Researcher: The site on this bacterial tRNA-specific adenosine deaminase mixes oily side chains with arginines, a lysine and an aspartate, spread over helix and loops. How does a 63-residue minibinder cover the nonpolar surface while leaving the charges with partners or water?

The target sequence is: MRPPRTSPSRTIRVGGDRRPDRHPSFVHEPPTDPHLDADRRWMEEAIREAAAAGARGEVPIGAVVVLGDRLLARAGNASVAVHDPTAHAEVRALRAAAHAARNYRLLETTLYVTLEPCVMCMGAALHARVARLVYGCADPKGGAAGSLFDLASDQRLNHRIAVTAGVAEDGCRALLREFFRTRRVPST

The starting binder is: MTPRERRILLEEYADEADWNMQFFSPETQRKVEALLREFRRLRTADAMRAVALKMQKTFEEAD

Structure prediction before any mutation:
């Protein structure tokens, strides 16, 4: 059993291409989030990886791992192509980033991903000691960074990940909708 | 392809539809949920395919 953590467990930062529908009584537009421009730029790179995965017949999910202003790795979903249930965009990006960094700890990095990570991918991010997660659209049926579970802020674990949700959310969701809109029922 | 193999492929389509509908509007979700309930009560590939085609059209027409 590990010592208690100091990070708040309930904080999910919402950023992106639209204003939050939170309860603050602002009379004017709040100051621009200093992460917003960089997060949108990196999420666009994750979206490019997602679109490429879709073109290969994978669920269109993409991820990038960034340290400061440097891209460490990028990847898309590959579970179908390699017959590997763990070959999610996040796991592939984390593996490649750790290989490039020569360290399985990815301290101070940000993981950008187009869809809220599942339990497996959050576990990988926690083991990598990722500092920050930015995701596009939520996954109500499987997400582990605020939907079904919140592994980023669970105080029983020995690492915390700061979460920003909703960055480029509409574009991320549209890729998933378009992918399935084009799926065909088997003809035989 | 055998009738069993065809049913398996149709079940895979339905499983994908179940997960993917969450990215659509609540109206689309309600339509697909009803079709999935009907789909899962069926036993023949032909009947399953007919309902799966209704789901496909629902997604094609969705916003």
């Amino acid at each position: 059993m590990r010592p208690p953590r100091t990070s708040p467990s309930r904080t999910i930062r919402v950023g992106g291409d639209r204003r939050p529908d939170r309860h603050p009584s602002f009379v004017h537009e709040p100051p621009t989030d200093p992460h917003l421009d960089a997060d949108r730029r990196w999420m666009e790179e994750a979206i490019r990886e997602a679109a490429a995965a879709g073109a290969r017949g994978e669920v269109p999910i993409g991820a990038v791992v960034v340290l400061g202003d440097r891209l460490l790795a990028r990847a898309g979903n590959a579970s179908v192509a390699v017959h590997d249930p763990t070959a999610h965009a996040e796991v592939r990006a984390l593996r490649a980033a750790a290989h490039a960094a020569r360290n399985y700890r990815l301290l101070e990095t940000t993981l950008y991903v187009t869809l809220e990570p599942c339990v497996m991918c959050m576990g990988a991010a926690l083991h990598a000691r990722v500092a920050r997660l930015v995701y596009g659209c939520a996954d109500p049926k499987g997400g582990a960074a605020g939907s079904l579970f919140d592994l980023a802020s669970d105080q029983r674990l020995n690492h915390r990940i700061a979460v920003t949700a909703g960055v480029a959310e509409d574009g991320c969701r549209a890729l998933l909708r378009e992918f399935f809109r084009t799926r065909r029922v088997p003809s035989t | 392809m055998t009738p069993r193999e065809r049913r398996i492929l149709l079940e895979e389509y339905a499983d994908e539809a179940d997960w993917n509908m969450q990215f659509f509007s609540p109206e689309t979700q309600r339509k697909v949920e009803a079709l999935l309930r009907e789909f899962r009560r069926l036993r023949t590939a032909d009947a399953m395919r007919a309902v799966a085609l209704k789901m496909q059209k629902t997604f094609e027409e969705a916003d």

Modeller: Each mutation is made on the running best and compared with it. All structures and binding outcomes here are computed predictions, not laboratory measurements.

Researcher: The first step is p.Gln56Lys, in the binder's third helix. Gln56 lies against target Arg184 and Val185 and hydrogen-bonds to the Val185 backbone. What happens?

Modeller: The modelled interaction gets weaker. Lysine keeps both neighbours but loses the hydrogen bond. It probably cannot stand in for the amide along this stretch of backbone.

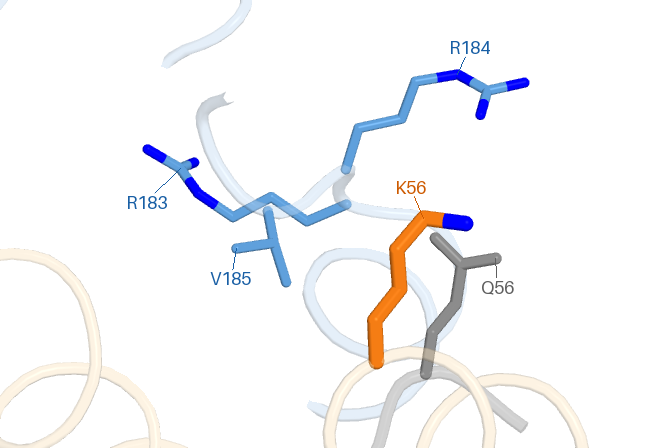
The site of p.Gln56Lys, with the old side chain gray, the new one orange, and target Arg183, Arg184 and Val185 blue. Dashes in these pictures mark polar contacts in a single prediction; the text follows the consensus of the predictions, so the two can differ.

Researcher: And p.Trp19Phe, in the first helix? Trp19 touches target Leu115, Asp139 and Lys141, with a hydrogen bond to Asp139.

Modeller: Predicted affinity is lower. The smaller ring gives up those contacts and meets target Phe180 instead, apparently a poor trade in this particular design.

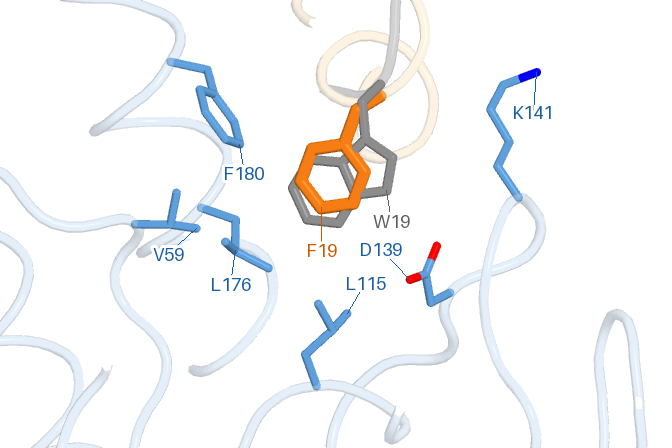
Mutation p.Trp19Phe among target Val59, Leu115, Asp139, Lys141, Leu176 and Phe180.

Researcher: Binder Phe24, in a loop, rests on target Arg177. What does p.Phe24Glu do?

Modeller: It brings a predicted loss. Glutamate forms a salt bridge with Arg177, but binder Phe23 and Gln56 each lose a hydrogen bond to the target. The new charge pair may not repay losing those bonds and the ring.

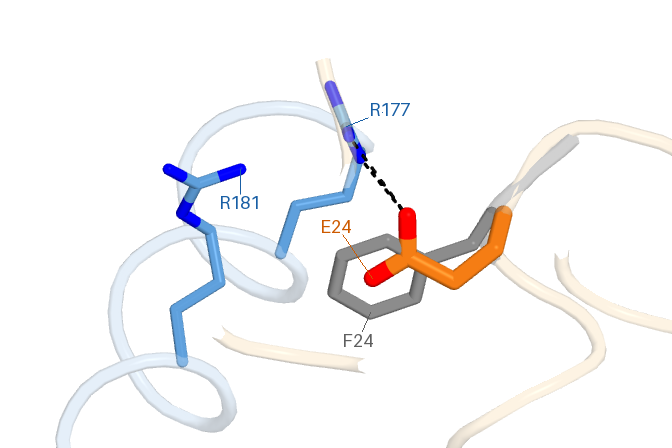
Mutation p.Phe24Glu beside target Arg177 and Arg181.

Researcher: What about p.Gln22Trp? This first-helix glutamine hydrogen-bonds to target Asp139 and the backbone of Lys141, which it also leans on.

Modeller: Predicted affinity is about the same, so the starting design stays. Tryptophan lies against target Pro140 and Lys141, perhaps offsetting the lost hydrogen bonds with surface contact.

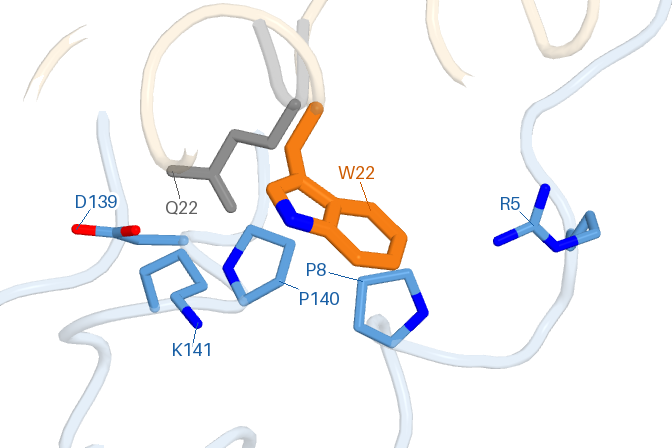
Mutation p.Gln22Trp with target Arg5, Pro8, Asp139, Pro140 and Lys141.

Researcher: In the same helix, Asp18 forms a salt bridge with target Lys141. How does p.Asp18Glu fare?

Modeller: The modelled interaction gets stronger, and Glu18 joins the running best. Yet it only grazes Lys141, and binder Trp19 loses its hydrogen bond to target Asp139. The contacts do not explain this gain.

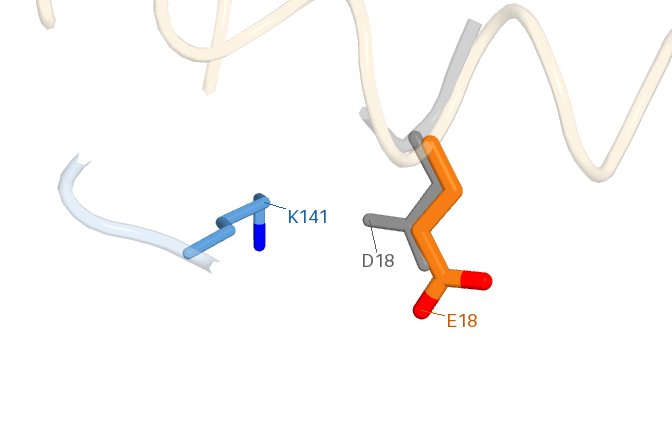
Mutation p.Asp18Glu near target Lys141.

Researcher: Glu60, in the binder's third helix, has a salt bridge to target Arg184. What follows from p.Glu60Tyr?

Modeller: There is no clear predicted change, and Glu60 stays. Tyrosine gives up the bridge and just brushes target Arg181, suggesting that this charge pair contributes little.

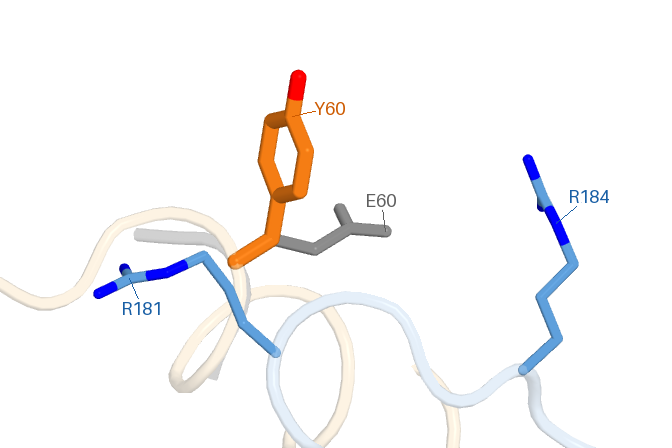
Mutation p.Glu60Tyr with target Arg181 and Arg184.

Researcher: With Glu18 present, binder Trp19 contacts target Val59, Leu115 and Lys141. What does p.Trp19Phe do here?

Modeller: Predicted affinity holds level, and tryptophan is retained. Phenylalanine touches target Asp139 instead. The same mutation weakens the starting design's modelled interaction, so its cost seems to depend on its surroundings.

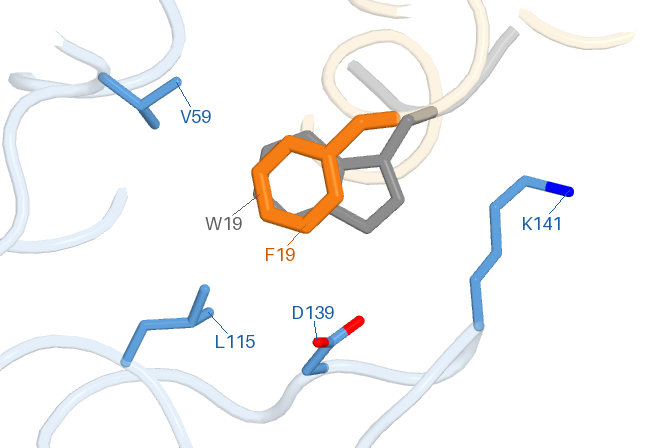
Mutation p.Trp19Phe among target Val59, Leu115, Asp139 and Lys141.

Researcher: Phe23 ends the binder's first helix, against target Leu115 and Leu176, with its backbone hydrogen-bonded to Arg177. What of p.Phe23Gln?

Modeller: That is a predicted loss. Glutamine keeps the Leu176 and Arg177 contacts and adds hydrogen bonds to target Arg173 and the Ala138 backbone, but leaves Leu115. The leucines probably favor a nonpolar ring, while an amide must shed water to make its bonds.

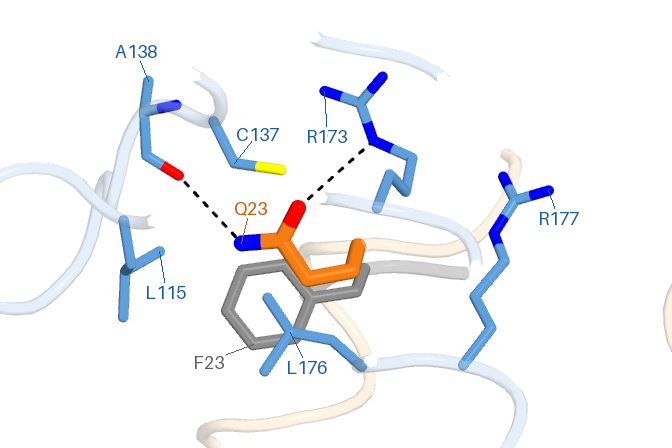
Mutation p.Phe23Gln with target Leu115, Cys137, Ala138, Arg173, Leu176 and Arg177.

Researcher: And p.Trp19His, replacing the ring that meets target Val59, Leu115 and Lys141?

Modeller: The modelled interaction is about as strong, so Trp19 remains. Histidine keeps Lys141 and hydrogen-bonds to target Asp139. With Glu18 in the binder, this position appears to accept different aromatic rings.

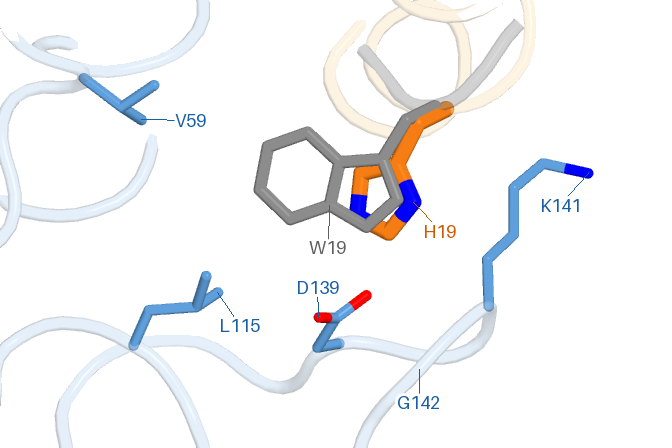
Mutation p.Trp19His near target Val59, Leu115, Asp139, Lys141 and Gly142.

Researcher: Binder Thr58, in the third helix, makes no lasting contact with the target. How does p.Thr58Ile compare?

Modeller: Predicted affinity is higher, and the mutation is carried forward. Isoleucine has no settled target contact either, though binder Glu60 now lies against target Arg184. It may stabilize the binder's own helix or core, but the contacts cannot establish that.

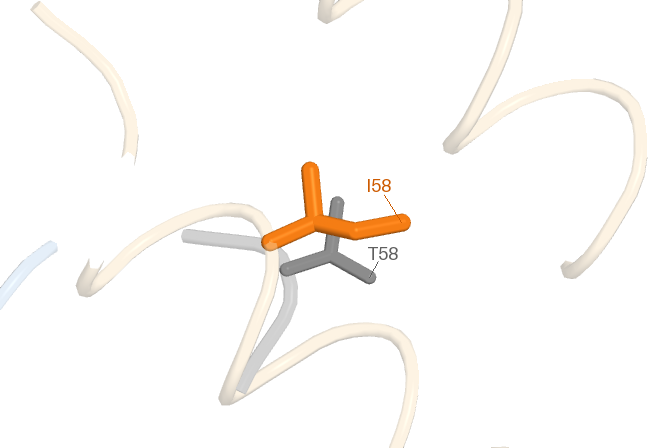
Mutation p.Thr58Ile, with no target residue near enough to draw.

Researcher: Next door, binder Phe59 sits on target Phe180, and its backbone hydrogen-bonds to Arg181. What happens with p.Phe59Leu?

Modeller: The modelled interaction weakens. Leucine only skims Arg181. Binder Tyr13, Glu16 and Ala17 also lose Phe180, while Trp19 and Phe23 pick it up. The Phe59 ring likely helps seat Phe180 between the binder's helices.

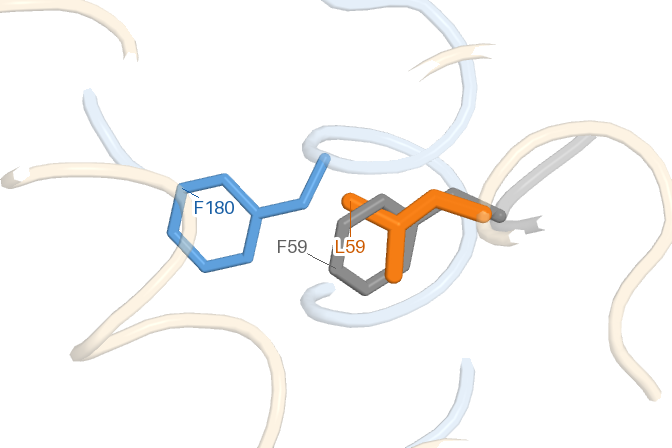
Mutation p.Phe59Leu beside target Phe180.

Researcher: Binder Gln56 still touches target Arg184 and Val185 and bonds to the latter's backbone. What about p.Gln56Trp?

Modeller: Predicted affinity drops. Tryptophan touches Val185 and bonds to the target's Arg183 backbone instead, while binder Glu60 loses Arg184. The bulky ring probably fits here less well than a slim amide.

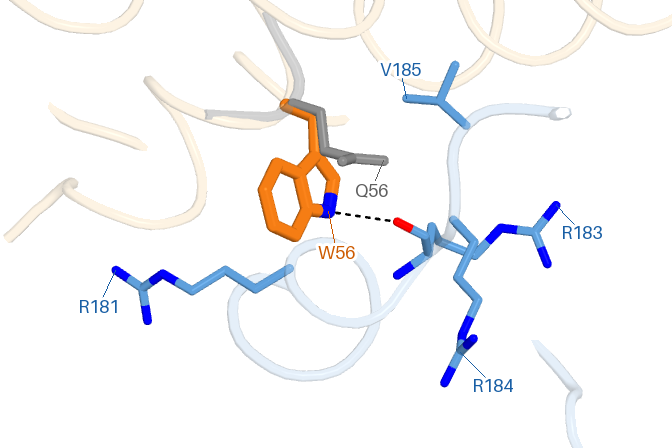
Mutation p.Gln56Trp with target Arg181, Arg183, Arg184 and Val185.

Researcher: From those same contacts, what does p.Gln56Asp give?

Modeller: A predicted loss, despite the nearby target arginines. Aspartate keeps only the contact with Val185, without the hydrogen bond, and binder Glu60 again loses Arg184. A shorter side chain with no hydrogen to donate seems a poor substitute.

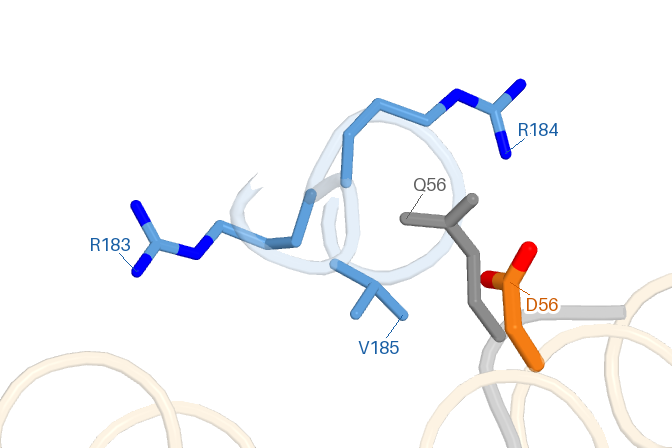
Mutation p.Gln56Asp near target Arg183, Arg184 and Val185.

Researcher: Binder Glu60 now lies against target Arg184 as well as pairing with its charge. How does p.Glu60Tyr fare in this setting?

Modeller: Predicted affinity is essentially unchanged, and the mutation is left behind. Tyrosine again scarcely reaches target Arg181, so the Arg184 contact still looks dispensable.

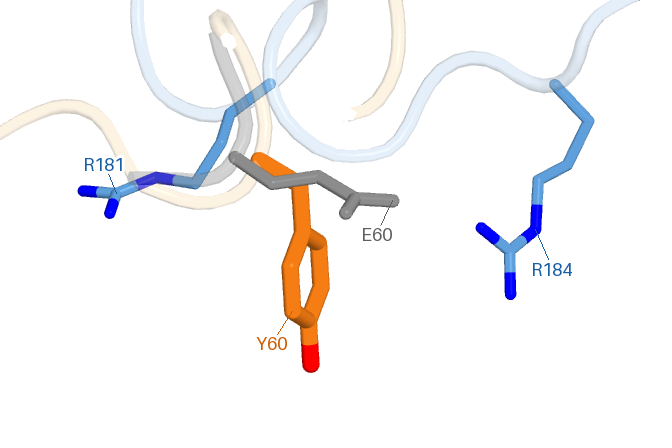
Mutation p.Glu60Tyr beside target Arg181 and Arg184.

Researcher: Asn20, in the binder's first helix, touches target Phe180. What does p.Asn20Phe do?

Modeller: It gives a large predicted gain and becomes the running best. The ring contacts target Val59, Leu176, Phe179 and Phe180, and binder Gln56 trades its backbone partner Val185 for Phe180. Covering this hydrophobic cluster, which the small polar asparagine only partly reaches, is the likely cause.

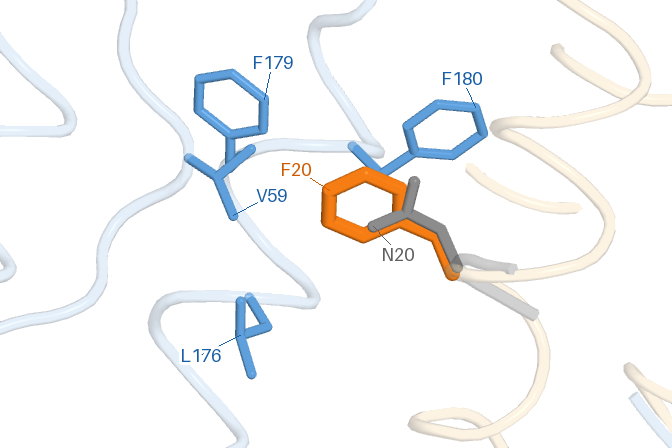
Mutation p.Asn20Phe among target Val59, Leu176, Phe179 and Phe180.

Researcher: Binder Gln56 now bonds to the backbones of target Phe180, Arg181 and Arg183, and rests on Arg183 and Val185. And p.Gln56Tyr?

Modeller: The modelled interaction gets weaker. Tyrosine still rests on both but makes none of those hydrogen bonds. As with the other replacements, glutamine's reach and amide seem better matched to the target's backbone.

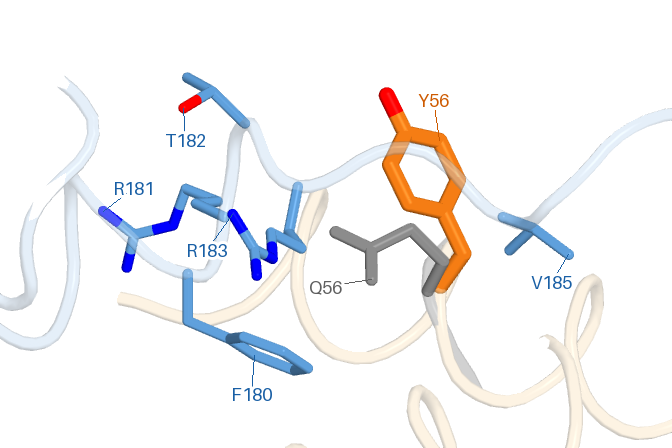
Mutation p.Gln56Tyr with target Phe180, Arg181, Thr182, Arg183 and Val185.

Researcher: Leu9, in the binder's first helix, meets target Pro186. What comes of p.Leu9Ala?

Modeller: Predicted affinity hardly moves, and Leu9 stays. Alanine still reaches Pro186, so the longer side chain appears unnecessary.

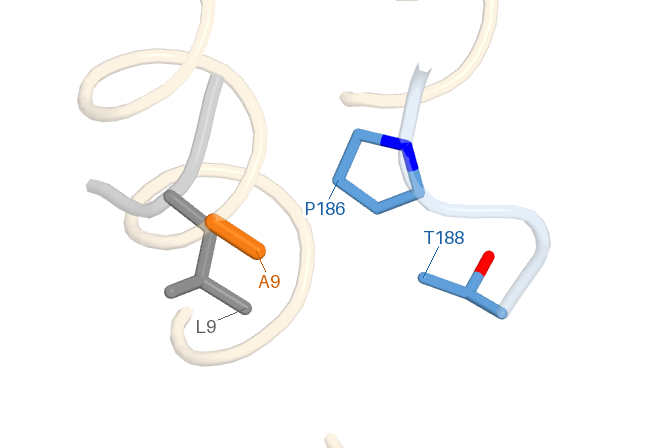
Mutation p.Leu9Ala near target Pro186 and Thr188.

Researcher: Further along that helix, Ala17 touches target Phe180. What does p.Ala17Phe do?

Modeller: Predicted affinity is far lower. The new ring touches Phe180, but binder Tyr13 loses it, and binder Arg6 and Leu10 lose target Thr188 and Pro186 respectively. A large side chain in a tight space probably pushes the helix out of position.

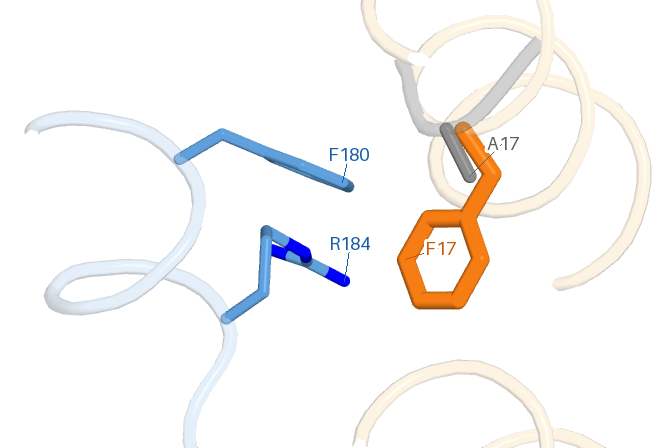
Mutation p.Ala17Phe beside target Phe180 and Arg184.

Researcher: Which design is best overall?

Modeller: The one carrying p.Asp18Glu/p.Asn20Phe/p.Thr58Ile. Its predicted affinity is far higher than the starting binder's, and its interface is modelled with confidence.

Its sequence is: MTPRERRILLEEYADEAEWFMQFFSPETQRKVEALLREFRRLRTADAMRAVALKMQKIFEEAD

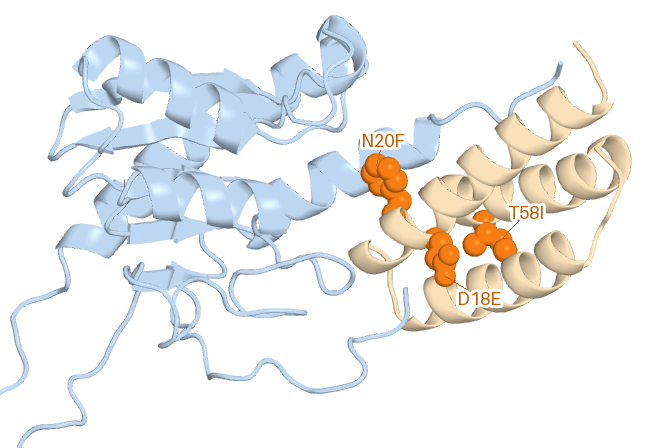
The whole final complex, with the target pale blue, the binder pale orange, and binder Glu18, Phe20 and Ile58 as orange spheres.

Researcher: What does this target want from a binder?

Modeller: The predictions favor aromatic cover for the target's Val59, Leu115, Leu176, Phe179 and Phe180. That means phenylalanines at binder positions 20, 23 and 59, an aromatic ring at 19, where no tested alternative beats tryptophan, and a small residue at 17. They also favor binder Phe24 against the target's arginines and Gln56 for bonding to its backbone. Binder Glu18 and Ile58 help for reasons the contacts leave open, while positions 9, 22 and 60 tolerate the replacements tried.

The predictions argue against bulk at 17, leucine at 59, replacing glutamine at 56, and trading the rings at 23 or 24 for polar side chains, even when that adds a hydrogen bond or a salt bridge.